Scientist: A tryptophan sits on a strand at this site, among lysines and arginines. It belongs to our target, an alpha-D-phosphohexomutase C-terminal domain-containing protein from Bacteroidota.

The target sequence is: MSKQKIELTPDIDTDAILQKVIKRFSGEQITDIDGVKIDFSDKWVHLRKSNTEPIIRIYSEAKSQEEAEEVGKQIIDIVKELK

The starting minibinder, with 94 residues, is: SNLRPDSALFRQALAKIRRLPDTPEGRALKRLGETARNGGTVEEVFRLVTAAARAAKAAGSPRAMNLLYELVVTLPDDPVVDRYVDRIDAIRNQ

Folding the sequences together gives this model.
């Protein structure tokens, strides 16, 4: 599994980040209650707000560690673009 | 409490686990899921995560391993989840 994170600053709204991710991946299967889970055909990504740090945690699972890391990076790159 | 998950994603993962056949890895995952649902302690759940990971690896079951990750990342308390994921990864890569 890949574990990655997005660091939050005072000018970044967690809900806005999650909504932008939901909108960008609207063609996939999304469960967006109590966090965001994106189901692709053979991999998934789970985003959740940290209870202890100003971050969003990104958990990614795929057929390989490399693919898991790649899909997590795709999420991070999209968030960086949406600034 | 933080060790008594009550989220849609937790319930979704638990429902998939409950449908597993009666195999060693299926039983280990069901035991973990029920204990987490009923508010098991961090250490009790850690032992069951370990047992489920070992059973899933011994079975060579990608489905069981995936469902274990799906369940664990829904649990409350970020540092606990990170510890459980690290434990599963360690067993998977042995």
């Amino acid at each position: 599994m890949s574990k990655q994170k997005i660091e939050l600053t005072p000018d970044i709204d967690t809900d806005a980040i999650l909504q932008k991710v939901i909108k960008r991946f609207s063609g996939e299967q999304i469960t967006d209650i109590d966090g965001v889970k994106i189901d692709f055909s053979d991999k998934w990504v789970h985003l959740r707000k940290s209870n202890t740090e100003p971050i969003i945690r990104i958990y990614s699972e795929a057929k390989s560690q490399e693919e898991a890391e790649e899909v997590g990076k795709q999420i991070i790159d999209i968030v960086k673009e949406l600034k | 409490s933080n060790l008594r998950p009550d989220s849609a994603l937790f319930r979704q993962a638990l429902a998939k686990i409950r449908r597993l056949p009666d195999t060693p890895e299926g039983r280990a995952l069901k035991r973990l899921g029920e204990t987490a649902r009923n508010g098991g302690t961090v250490e009790e759940v850690f032992r069951l995560v370990t047992a489920a990971a070992r059973a899933a690896k011994a079975a060579g079951s990608p489905r069981a391993m995936n469902l274990l990750y799906e369940l664990v990342v829904t649990l409350p308390d970020d540092p606990v989840v990170d510890r459980y994921v690290d434990r599963i990864d360690a067993i998977r890569n042995q």

Colleague: The structures are all models, so every effect on binding is a prediction, not a measurement. Each step mutates the binder and is compared with the running best.

Scientist: What about V81F/D89Y, in helix 5? V81 rests against target Y59, and D89 hydrogen-bonds to the backbone of target M1.

Colleague: Predicted affinity decreases sharply. No reliable pose emerges, perhaps because one or both rings crowd the interface.

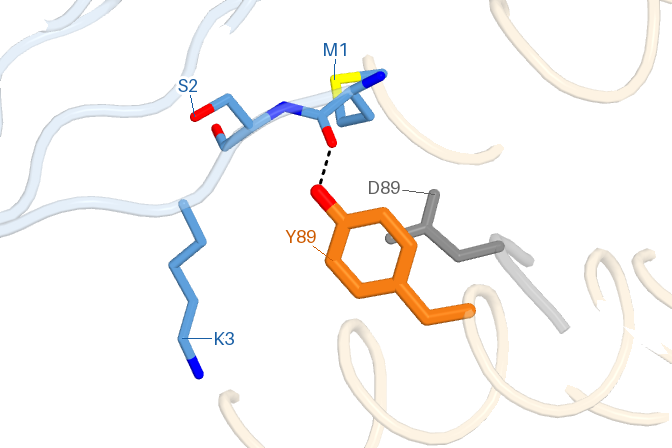
D89Y near target M1, S2 and K3, with the old side chain gray, the new one orange and target residues blue. Here and below, any dashes link polar atoms that lie close in one sampled model; the text counts only contacts that most of the models share.

Scientist: And L9Q/D86W? L9, in helix 1, touches target T31 and K37, while D86, in helix 5, forms a salt bridge with target K3.

Colleague: A large predicted loss, with the binder's placement uncertain. Removing a nonpolar contact and a charge pair together may be too costly.

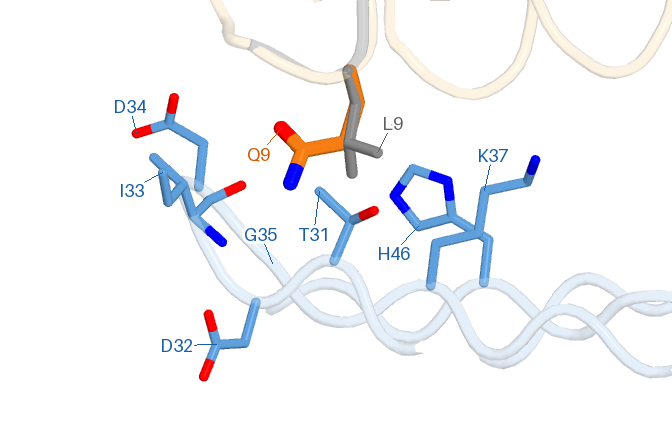
L9Q overlaid on the earlier pose, near target T31, I33 and K37.

Scientist: D78E/D86Y changes that same bridge, plus D78 in helix 5, which pairs with target R48 and R57 and hydrogen-bonds to target S50 and N51.

Colleague: Predicted binding is weaker. E78 keeps target R57 but loses R48 and approaches the negative E53, while Y86 finds no steady partner. Glutamate may be too long here, though either mutation could be responsible.

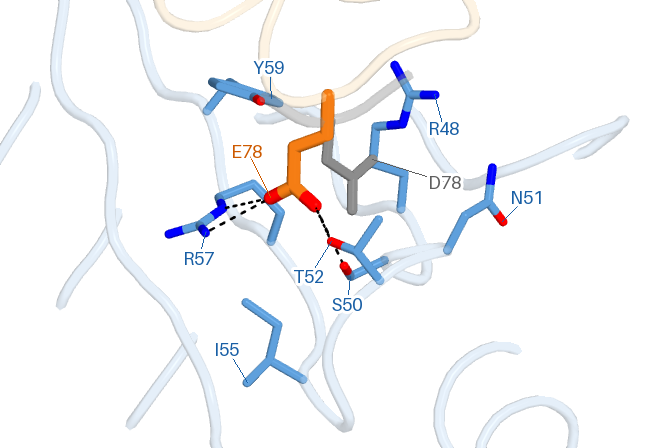
D78E among target R48, S50, T52 and R57.

Scientist: What about V73I/L75R? V73, in helix 4, nestles against target M1, W44, H46 and Y59. Both it and loop residue L75 make backbone hydrogen bonds to target R48.

Colleague: The pair is predicted to impair binding. I73 loses target H46, and R75 only grazes target R48, possibly because the arginines repel.

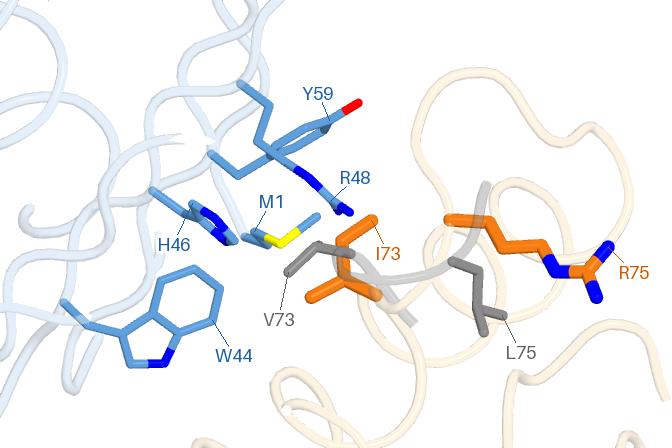
V73I/L75R beside target W44, H46, R48 and Y59.

Scientist: And Y69F/E70L, in helix 4? Y69 lies against target M1, W44 and E61. E70 touches target W44 and salt-bridges to target K37.

Colleague: Predicted affinity is much lower, and the pose is unresolved. Leucine cannot form that bridge, though the missing tyrosine hydroxyl may also matter.

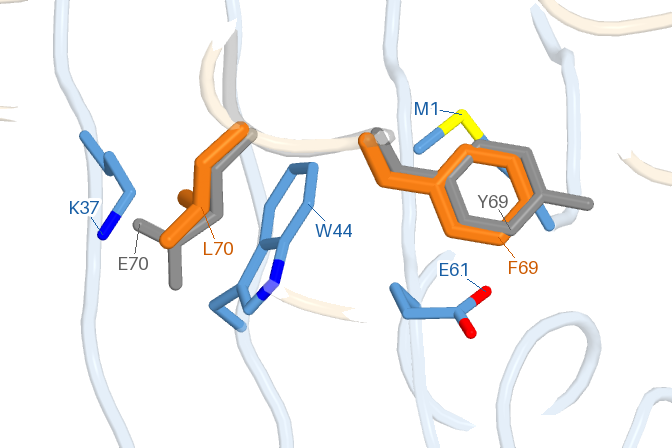
Y69F/E70L with target M1, K37, W44 and E61.

Scientist: How does L75S/D89N fare? L75 bonds through its backbone to target R48, and D89 to the backbone of target M1.

Colleague: It brings a large predicted gain and becomes the running best. Both bonds persist, and binder P76, D82 and R92 gain links to target N51, K3 and A62, respectively. A smaller loop residue and an uncharged amide may let the binder settle better, but their contributions aren't separated.

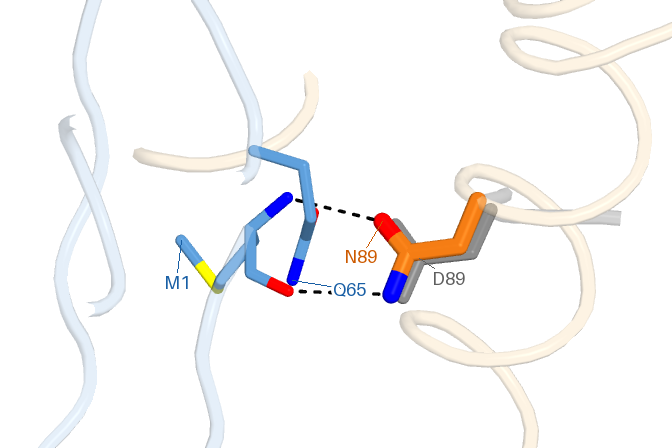
D89N near target M1 and Q65.

Scientist: On that background, what about Y69M/E70M? Y69 now touches target M1 and E61, and E70 still meets target K37 and W44.

Colleague: Predicted affinity decreases. Both methionines reach target W44, but the bridge to target K37 disappears, suggesting that nonpolar contact doesn't make up for it.

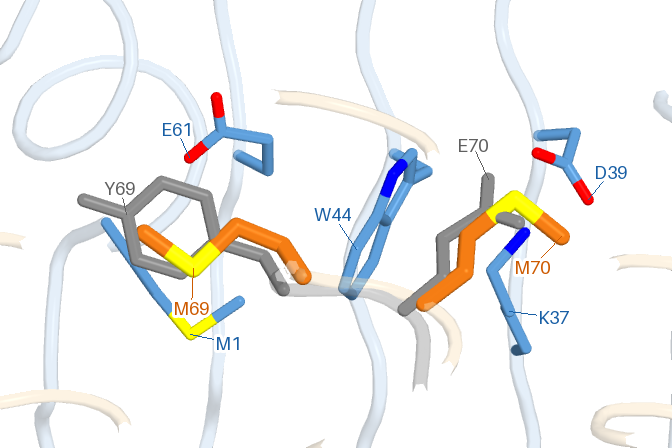
Y69M/E70M around target M1, K37, W44 and E61.

Scientist: And A8Y/V73E? A8, in helix 1, touches target I33, and V73 sits against target M1, W44 and Y59.

Colleague: Predicted binding is far weaker, without a dependable pose. A carboxylate probably suits that nonpolar patch poorly, and tyrosine may be too bulky.

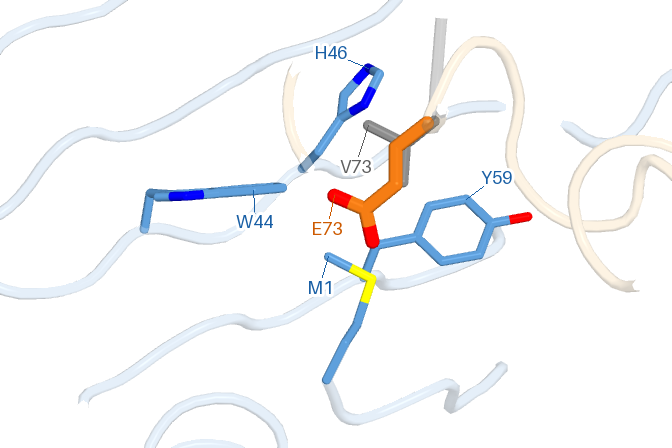
V73E overlaid on the earlier pose, near target M1, W44, H46 and Y59.

Scientist: Y69W/S75Q replaces the ring against target M1 and E61, and the serine whose backbone holds target R48.

Colleague: That is predicted to impair binding severely. W69 adds contact with target W44 and a hydrogen bond to target E61, but D78 loses target R48 and R92 loses target A62. The larger side chains may shift the binder off those partners.

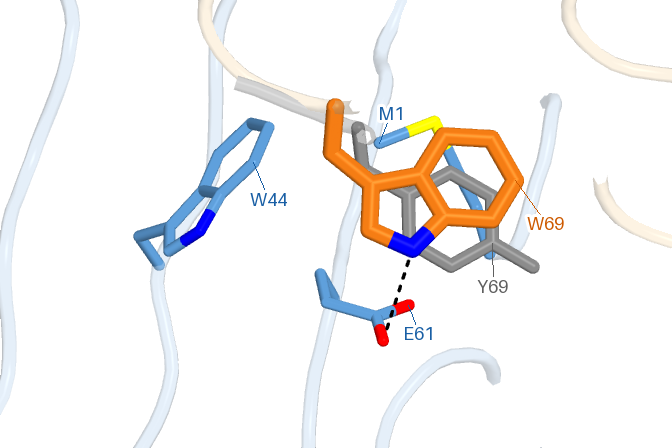
Y69W beside target M1, W44 and E61.

Scientist: What about R4H/D78N? Loop residue R4 has no steady partner, while D78 engages target R48, R57, S50 and N51.

Colleague: Predicted affinity is lower. H4 just brushes target D34, and N78 merely rests on target R57. Losing the charge that pairs with the arginines is the likelier cause.

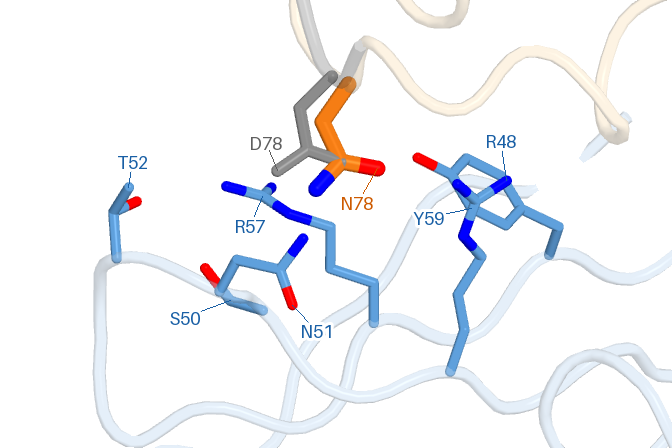
D78N among target R48, S50, N51 and R57.

Scientist: R4A/N89D shortens that unpartnered arginine and restores aspartate where N89 bonds to the backbone of target M1.

Colleague: The predicted loss is large. Neither new residue makes steady contact, and R92 lets go of target A62. This suggests a preference for the amide at 89, although R4A confounds the comparison.

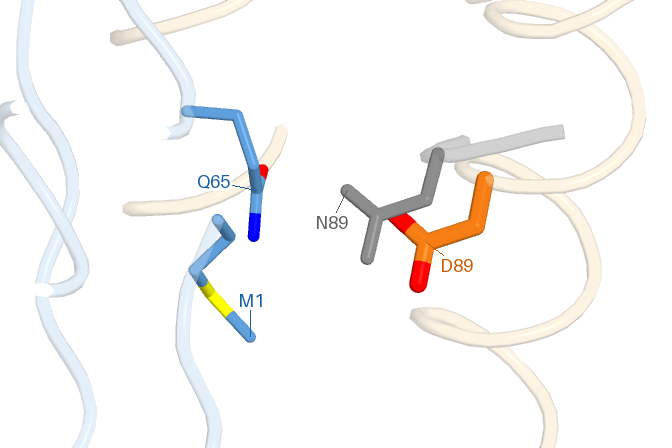
N89D near target M1 and Q65.

Scientist: And N66L/V85W? N66, in helix 4, hydrogen-bonds to target W44. V85, in helix 5, touches target M1 and K3.

Colleague: Predicted affinity decreases steeply, and the binder cannot be placed with confidence. Leucine's side chain cannot hydrogen-bond, and tryptophan may overfill the valine's space.

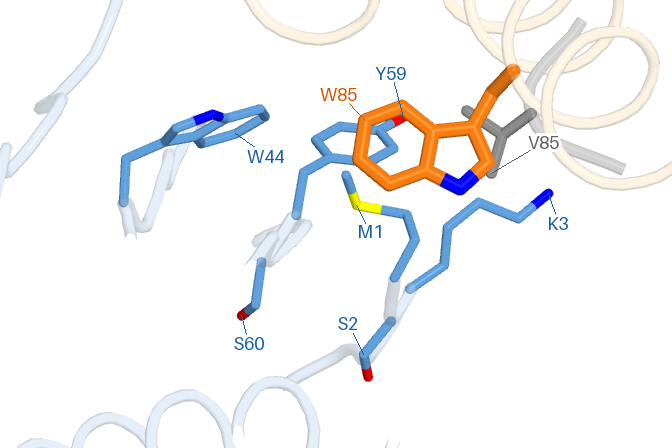
V85W with target M1, K3, W44 and Y59.

Scientist: Y69F/S75L removes the hydroxyl from the ring against target M1 and E61, and restores leucine where S75 bonds to target R48.

Colleague: Predicted binding is much weaker. F69 keeps its neighbors and adds target W44, and L75 retains the backbone bond, but R92 again loses target A62. The local contacts don't explain so large a drop.

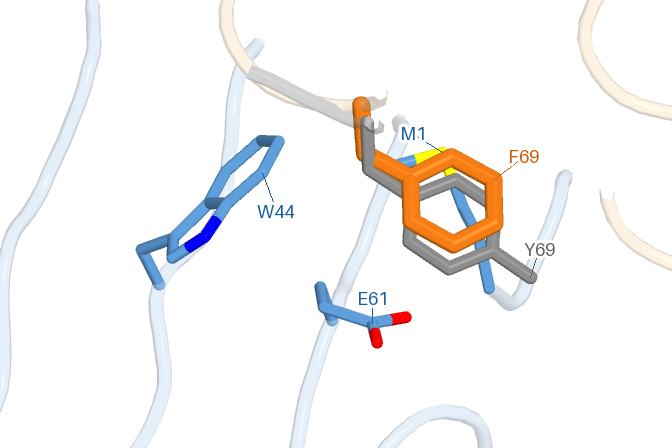
Y69F beside target M1, W44 and E61.

Scientist: What about P76I/D86H? The backbone of loop residue P76 bonds to target N51, and D86 pairs with target K3.

Colleague: Predicted affinity is far lower. I76 scarcely reaches target R48, and H86 has no stable partner. S75 and D78 also lose hydrogen bonds to target R48 and S50, so proline's rigidity may help organize this loop.

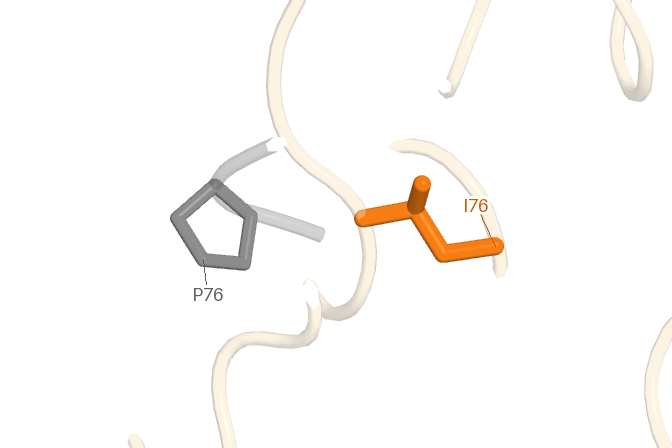
P76I with the old binder overlaid on the new pose, and no target residue near enough to draw.

Scientist: And Q12L/N66S? Q12, in helix 1, grazes target T31, and N66 hydrogen-bonds to target W44.

Colleague: This pair is predicted to improve binding and joins the running best. L12 still only grazes its neighbor, and S66 keeps the hydrogen bond. Binder E70 no longer sits close to target D39, which may ease repulsion, but neither mutation can be credited alone.

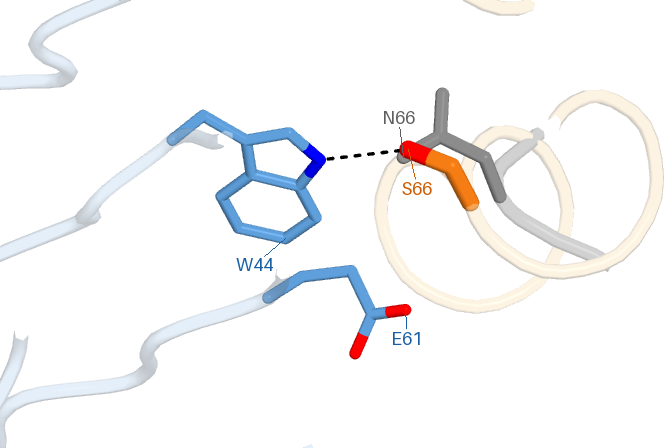
N66S near target W44 and E61.

Scientist: How about L3I/L9M? Loop residue L3 has no steady target contact, and L9 touches target T31.

Colleague: Predicted affinity is about the same, so the running best stays. M9 additionally reaches target I33, D34, K37 and H46. The cost of ordering a flexible methionine may offset those contacts.

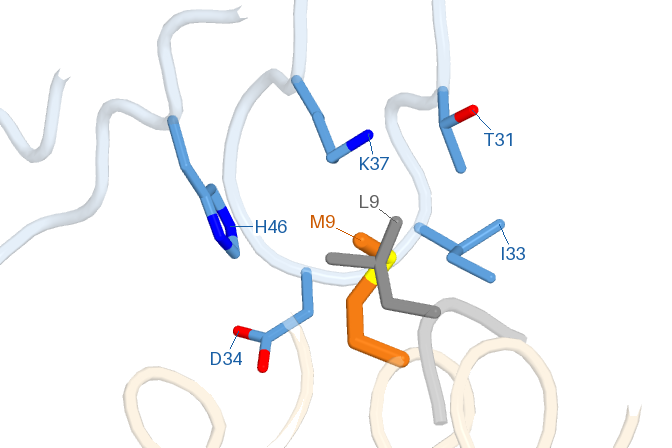
L9M among target T31, I33, D34, K37 and H46.

Scientist: L9M/Y84F changes the same leucine against target T31, plus Y84 in helix 5, which lacks a steady target partner.

Colleague: Predicted binding is essentially unchanged, and neither mutation is kept. M9 spreads over the same patch, while F84 remains unengaged. More contact need not mean higher predicted affinity.

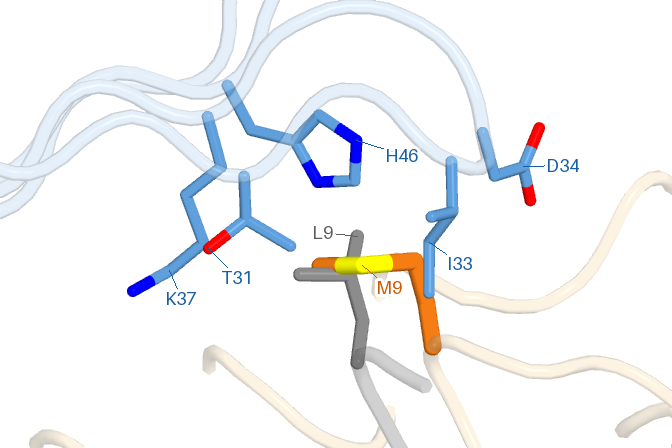
L9M beside target T31, I33, D34, K37 and H46.

Scientist: Which design is best overall?

Colleague: The one carrying Q12L/N66S/L75S/D89N, with a confidently modeled interface and much stronger predicted binding than the start: SNLRPDSALFRLALAKIRRLPDTPEGRALKRLGETARNGGTVEEVFRLVTAAARAAKAAGSPRAMSLLYELVVTSPDDPVVDRYVDRINAIRNQ

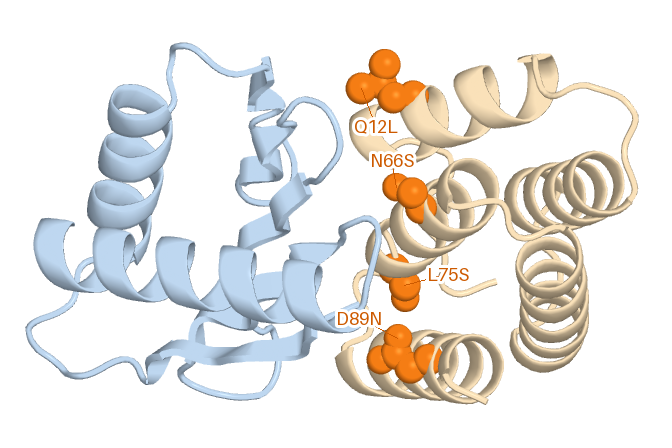
The final complex, with the target pale blue, the binder pale orange and side chains that differ from the start as orange spheres.

Scientist: So what does this target want from a binder?

Colleague: The predictions favor a snug center, with tyrosine at binder position 69 and valines at 73, 81 and 85 covering target M1, W44 and Y59. Around it, they favor complementary charges: D78 for target R48 and R57, E70 for target K37, D82 and D86 for target K3, and R92 for target E61.

They also favor small polar residues, with S66 bonding to target W44 and N89 to the backbone of target M1, and a loop with S75 and P76 near target R48. Because the mutations come in pairs, single-position preferences remain inferences. Still, the predictions argue against enlarging the central residues or S75, putting a charge at 73, and giving up the acids that meet the target's lysines and arginines.